# A nanobody against an actinomycete YdeI/OmpD-associated protein

A helical surface that mixes small alanines with larger hydrophobic side chains and an arginine poses a problem of both fit and charge: a binder must cover uneven nonpolar ground while accommodating the polar groups beside it. Here that surface belongs to the Bacteriocin-protection, YdeI or OmpD-Associated protein from Actinomycetes, and the binder is a nanobody.

Target sequence, possibly one domain of the protein: MNEITARNAAEWEAWLAAHHDTTKEVWIRTAKKHSGIESIRPDEATEVALCFGWIDSHRRRVDETWFLQRYSPRRKGSHWSAANLTLAAQLIAAGRMRPAGLAEFTRAR

Starting nanobody: QVQLQESGGGLVQPGGSLRLSCAASGFTDGDSVESWVRQAPGEGREWVSSILVEDGIKYYADSVKGRFTIARDNVKNTLYLLMDSLKSDDTAVYYCARLDLEYLKRSWGQGTQVTVSS

All structures and binding outcomes here are computed, and none is measured. Numbering is sequential along each chain and follows no antibody scheme.

At the start, the binder's framework Trp47 and CDR2 Tyr59 lie against the target helix around Ala89. Binder Val33, Leu52, Leu99 and Leu104 between them cover target Ile92, Leu102 and Phe105. Binder Asp31 and Asp55 form salt bridges with target Arg109, and binder Arg106 hydrogen-bonds to the target backbone at Ile92 and Ala93. Each step modifies the parent, the best design so far, and every substitution is in the binder.

Step 1. Ser50Thr, placed in CDR2 of the parent, shifts predicted binding favorably. Serine only grazes target Ala89 and Ala93, whereas threonine packs against Ala89. The added methyl group plausibly fills a small gap over the alanine while keeping the hydroxyl. Although binder Leu104 loses its contact with target Leu102, Thr50 is carried forward.

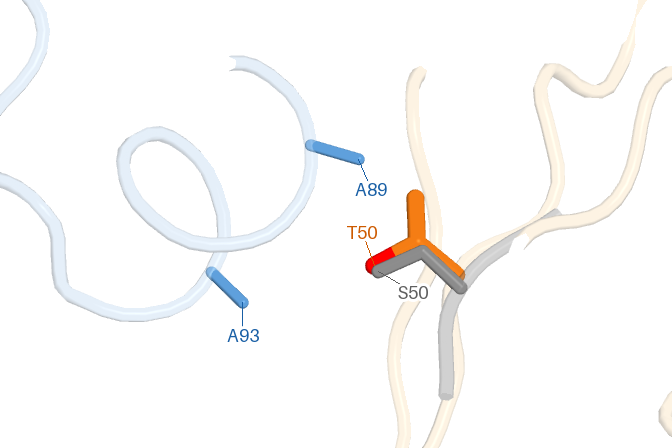
Ser50Thr beside target Ala89 and Ala93, with the old side chain gray, the new one orange and target residues blue. Only one of the repeated predictions is pictured each time, with dashes for its possible hydrogen bonds; the text goes by what most predictions agree on, which may be fewer bonds.

Step 2. In the Leu52Phe variant, the modelled bond with the target is weaker than in the parent. Either side chain at this CDR2 position rests on target Phe105 and Arg109, so the ring finds no new partner, and binder Leu99 loses target Ile92. The extra bulk may disturb packing elsewhere. The parent stands.

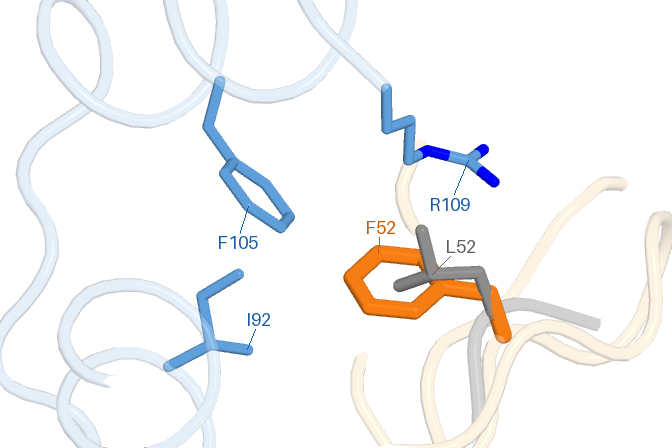
Leu52Phe with target Ile92, Phe105 and Arg109.

Step 3. If the binder undergoes Leu101Lys in CDR3, its complex is expected to form far less readily. The leucine only brushes target Leu102, Thr106 and Arg109, yet with lysine the binder has no reliable placement. A positive charge near both a leucine and an arginine is a possible cause. The parent keeps Leu101.

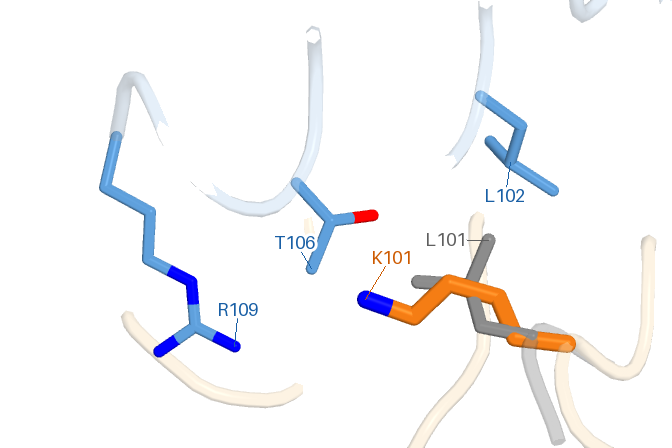
Leu101Lys with target Leu102, Thr106 and Arg109.

Step 4. Thr50Trp, Asp55His and Leu101Asp, placed together in the parent, shift predicted binding very unfavorably. No dependable pose results. Tryptophan may be too large for the space over target Ala89, histidine removes the negative charge paired with target Arg109, and aspartate brings charge near target Leu102. These effects cannot be separated, and none of the substitutions is kept.

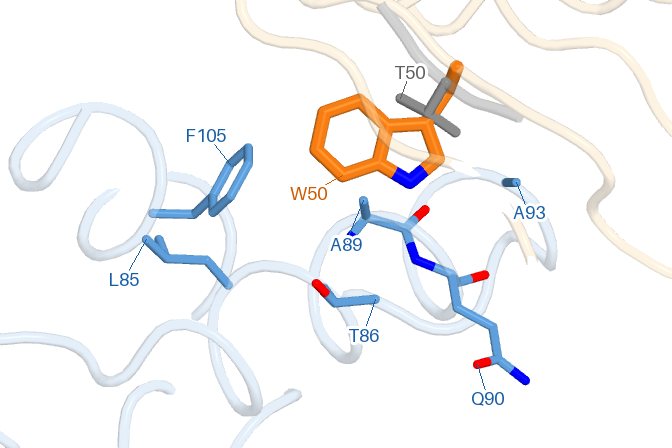
Thr50Trp, with the variant laid onto the earlier design's pose, among target Leu85, Thr86, Ala89, Gln90, Ala93 and Phe105.

Step 5. In the variant with Gly30Asp, Leu52Phe and Glu54Pro, computed binding is stronger than in the parent. Position 30 in CDR1 makes no lasting contact either way, and Pro54 in CDR2 gives up a glancing one with target Arg109. Phe52 reaches target Thr106 as well as Phe105 and Arg109. Binder Tyr59 gains packing against target Phe105 and a hydrogen bond to Arg109, and binder Leu101 settles on target Leu102. The binder's Asp31 salt bridge and the contact of its Leu99 with target Ile92 are lost. Since Leu52Phe alone is unfavorable, its companions evidently matter, perhaps because proline constrains the loop. All three enter the parent.

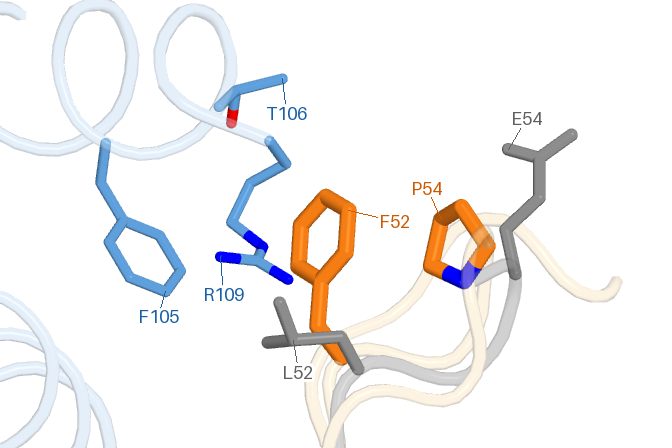
Leu52Phe and Glu54Pro with target Phe105, Thr106 and Arg109.

Step 6. If the binder undergoes Thr50Val, Leu104Phe and Arg106His, its complex is predicted to form far less readily. In the current parent, Thr50 hydrogen-bonds to the backbone of target Ala89; valine keeps the packing but lacks the hydroxyl. In CDR3, Phe104 extends contact from target Pro99 to Arg98 and Leu102, while His106 loses the backbone bond to target Ile92. Binder Tyr59 also loses its bond to target Arg109. Added packing seems not to repay the lost hydrogen bonds, though no single substitution can be blamed. The parent is unchanged.

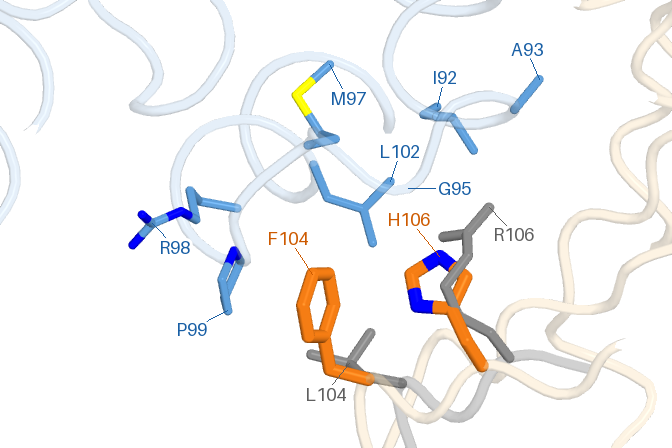
Leu104Phe and Arg106His with target residues including Ile92, Gly95, Arg98, Pro99 and Leu102.

Step 7. Arg106Gly shifts the parent's modelled binding unfavorably. Arginine hydrogen-bonds to the backbone of target Ile92 and lies against the loop residue Gly95, and glycine does neither. Binder Leu99 regains target Ile92, while binder Phe52 leaves target Thr106. The long hydrogen-bond donor appears to secure this edge of the site, and Arg106 stays.

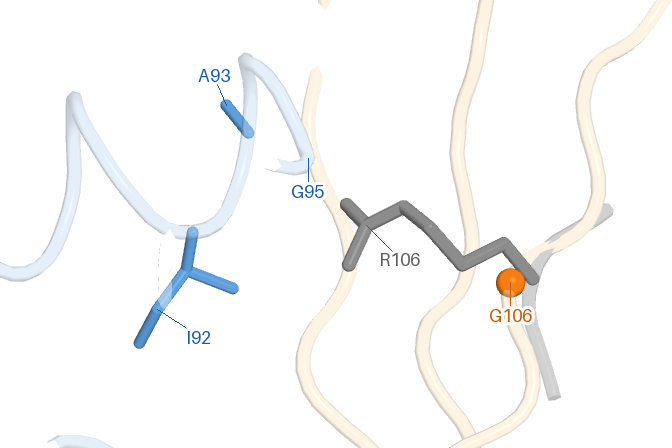
Arg106Gly with target Ile92, Ala93 and Gly95.

Step 8. In the variant with Thr50Ser, Ile57Asp and Leu104Ile, predicted binding is much weaker than in the parent. Ser50 retains neither the packing nor the hydrogen bond at target Ala89. Asp57 in CDR2 forms no salt bridge, although the isoleucine it replaces skims target Arg109, and Ile104 trades target Pro99 for Leu102. Binder Ser35, Phe52 and Tyr59 also lose packing, suggesting a general loosening. The set is discarded.

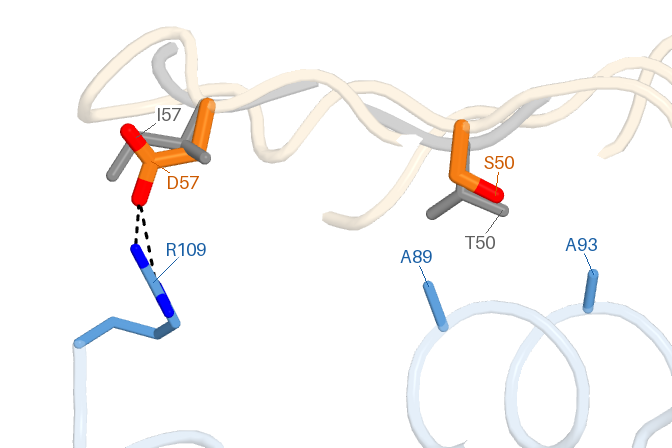
Thr50Ser and Ile57Asp with target Ala89, Ala93 and Arg109.

Step 9. With Val33Leu, Phe52Glu and Leu104Ile, the complex is expected to form far less readily. Leu33 in CDR1 adds target Phe105 to its Ile92 contact, and Ile104 again moves to target Leu102. Glu52 makes a salt bridge with target Arg109 but leaves Phe105 and Thr106. Binder Asp31 regains its bridge to that arginine as Asp55 loses its own. The acids may be competing for one partner while aromatic packing is sacrificed. The parent stands.

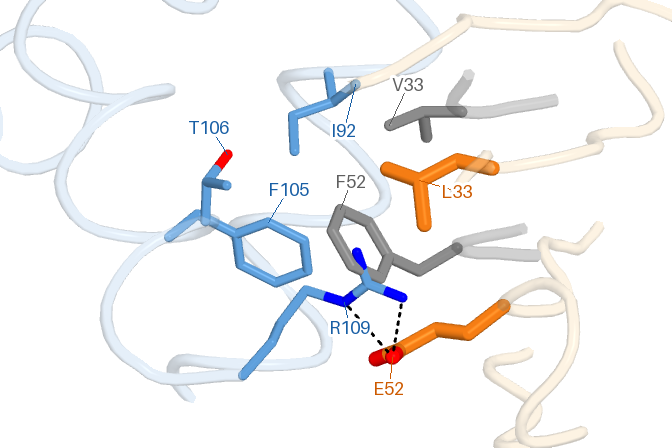
Phe52Glu and Val33Leu with target Ile92, Phe105, Thr106 and Arg109.

Step 10. Phe52Leu, placed in the parent, shifts computed binding unfavorably. Leucine holds target Phe105 but not Thr106 or Arg109, and the contacts that binder Tyr59 and Leu101 gain in step 5 disappear. Read with step 2, this indicates that phenylalanine's advantage depends on Asp30, Pro54 or both. Phe52 is retained.

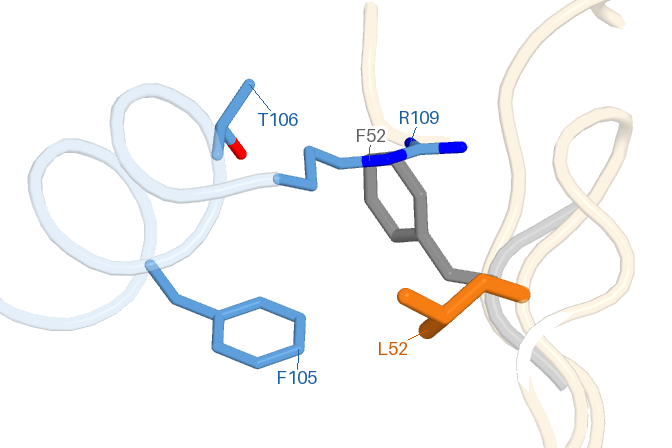
Phe52Leu with target Phe105, Thr106 and Arg109.

Step 11. In the Asp55Glu variant, the modelled bond with the target is much weaker than in the parent. The CDR2 salt bridge to target Arg109 survives, but binder Tyr59 loses target Phe105 and Arg109, and binder Phe52 loses target Thr106. One extra methylene may displace the arginine or the loop, so matching the charge is apparently not enough. Asp55 stays.

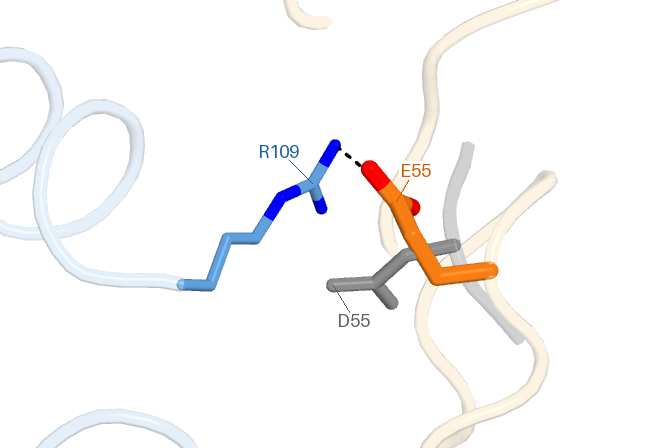
Asp55Glu with target Arg109.

Step 12. If the binder undergoes Ser35Val in CDR1, its complex is predicted to form far less readily. Serine sits against target Ala93, and the valine variant cannot be placed with confidence. A branched side chain may not fit where the proteins approach so closely, or the hydroxyl may matter. The parent keeps Ser35.

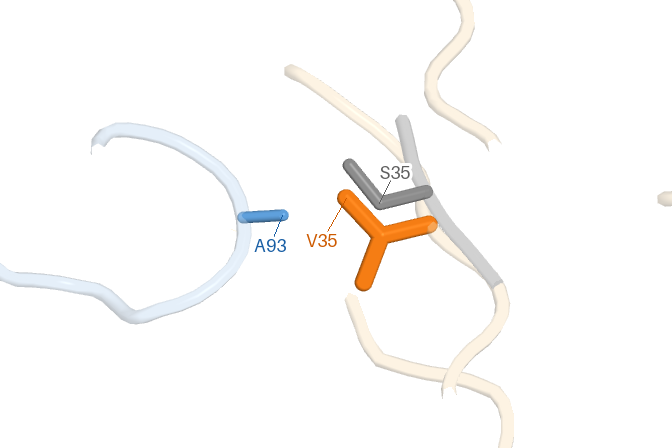
Ser35Val with target Ala93.

Step 13. Arg106Trp shifts predicted binding sharply for the worse. Tryptophan covers target Ile92, Ala93 and Gly95 but lacks arginine's hydrogen bond to the Ile92 backbone. Glycine loses that bond too, at a smaller cost, so the rigid, bulky ring probably carries a penalty of its own. Arg106 is retained.

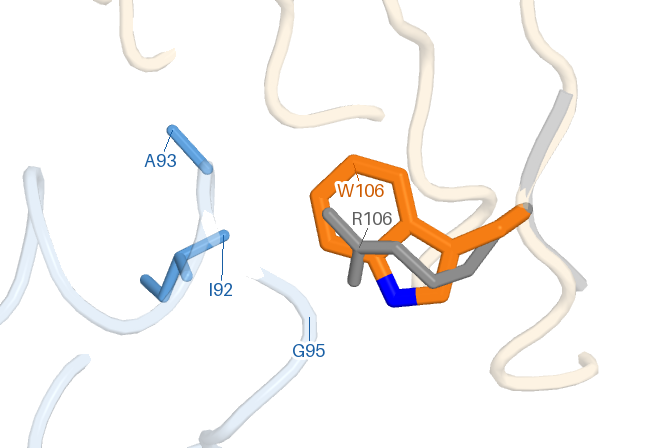
Arg106Trp with target Ile92, Ala93 and Gly95.

Step 14. In the Asp55Gly variant, computed binding is much weaker than in the parent. The carboxylate that pairs with target Arg109 is gone, and no trustworthy pose emerges. Together with step 11, this suggests that the position needs both aspartate's charge and its short reach. The parent is unchanged.

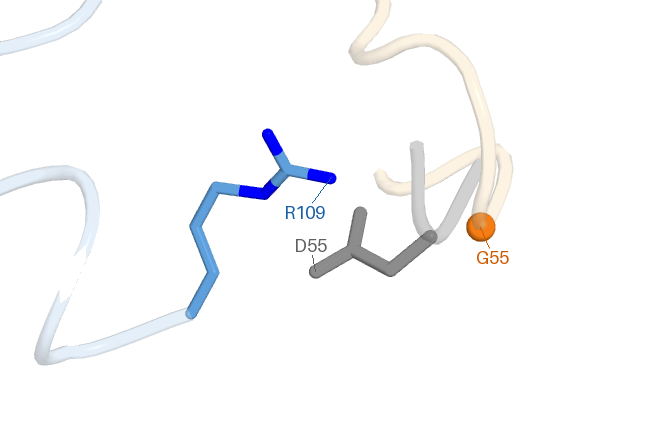
Asp55Gly with target Arg109.

Step 15. With Ser35Gly, Asp55Glu and Tyr59Met, the complex is expected to form far less readily. In the parent, these positions engage target Ala93, Arg109 and the patch of Leu85, Ala89 and Phe105; the variant's pose is too uncertain to assign contacts. Asp55Glu is already very costly alone, so little can be inferred about the other two. None is carried forward.

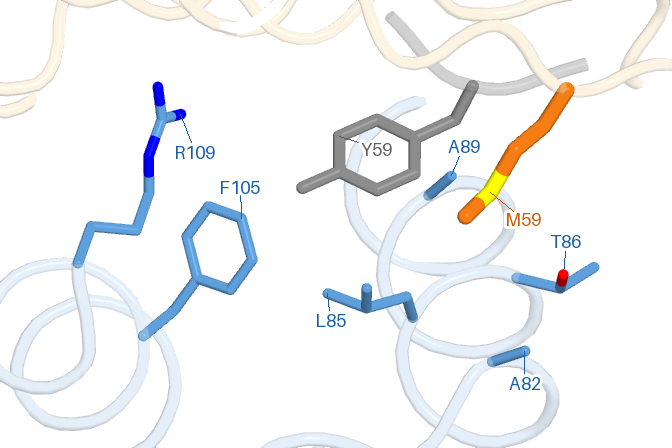
Tyr59Met with target Ala82, Leu85, Thr86, Ala89, Phe105 and Arg109.

Step 16. Tyr59Glu, placed in the parent, shifts modelled binding very unfavorably. Glutamate still touches target Leu85 and Ala89 and hydrogen-bonds to Thr86, but loses Phe105 and Arg109. Binder Phe52 moves from target Thr106 and Arg109 toward Ala89, and binder Ser35 leaves target Ala93. Tyrosine seems to span the site in a way that a flexible acid cannot, and it stays.

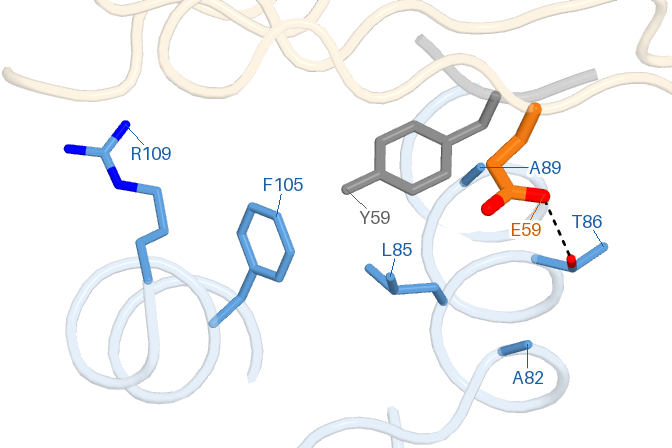
Tyr59Glu with target Ala82, Leu85, Thr86, Ala89, Phe105 and Arg109.

Step 17. In the Ile57Tyr variant, the predicted bond with the target is stronger than in the parent. Isoleucine scarcely reaches target Arg109, whereas tyrosine packs against it. An aromatic face suits arginine's flat, positively charged end, so a cation–π interaction is plausible. Binder Phe52 loses target Thr106, which suggests that this contact is dispensable. Tyr57 joins the parent.

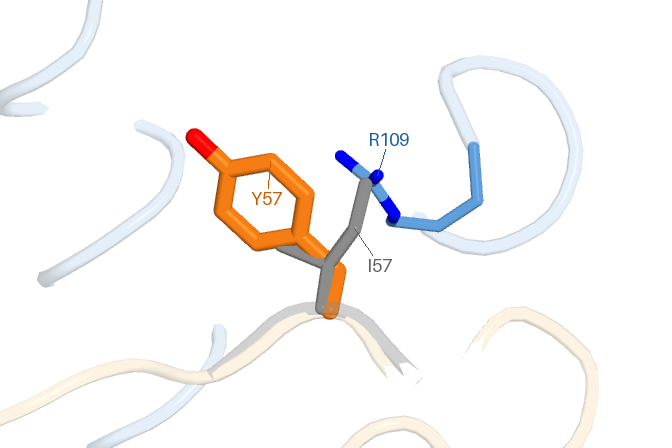
Ile57Tyr with target Arg109.

Step 18. If this parent undergoes Tyr59Glu, its complex is predicted to form far less readily. Glutamate again hydrogen-bonds to target Thr86 and touches Ala89, but gives up Leu85, Phe105 and Arg109. Binder Tyr57 picks up target Leu85, apparently without making up for the missing ring. Tyr59 is retained.

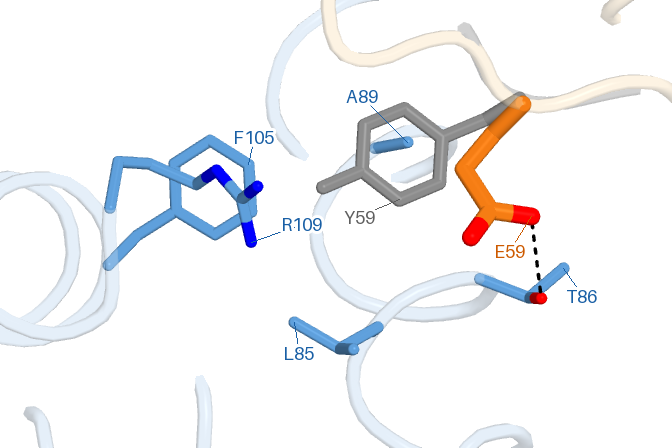
Tyr59Glu with target Leu85, Thr86, Ala89, Phe105 and Arg109.

The best design is that of step 17, carrying Gly30Asp, Ser50Thr, Leu52Phe, Glu54Pro and Ile57Tyr. Its predicted binding is far better than that of the starting nanobody, and its interface is modelled with confidence.

Final sequence: QVQLQESGGGLVQPGGSLRLSCAASGFTDDDSVESWVRQAPGEGREWVSTIFVPDGYKYYADSVKGRFTIARDNVKNTLYLLMDSLKSDDTAVYYCARLDLEYLKRSWGQGTQVTVSS

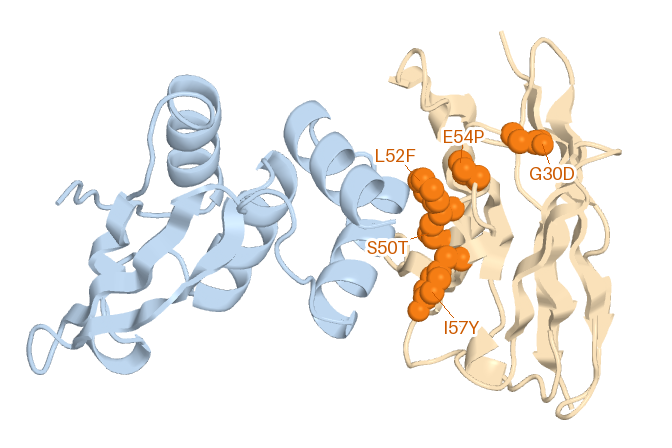
The whole final complex, with the target pale blue, the binder pale orange and side chains that differ from the start as orange spheres.

The predictions favor a binder that surrounds target Arg109 with a short acid and aromatic rings. Binder Asp55 supplies the salt bridge, Phe52 and Tyr57 pack against the arginine, and Tyr59 hydrogen-bonds to it while covering target Leu85, Ala89 and Phe105. Phe52 is favored in the company of Asp30 and Pro54, neither of which steadily touches the target.

Over target Ala89 and Ala93, the predictions favor small hydroxyl-bearing side chains, binder Thr50 and Ser35. Near the target's Gly95 loop they favor binder Arg106, which reaches the backbone of target Ile92. Binder Leu99, Leu101 and Leu104 give nonpolar cover to target Leu102 and Pro99. Binder Val33 and Trp47 complete the packing, although their individual worth, like that of Leu99 and Leu104, is untested.

In the binder, the predictions argue against lengthening or removing the acid at 55, valine at 35, glutamate at 59, lysine at 101, and glycine or tryptophan at 106. They favor added packing that preserves the hydrogen bonds to the target backbone and the arrangement around target Arg109.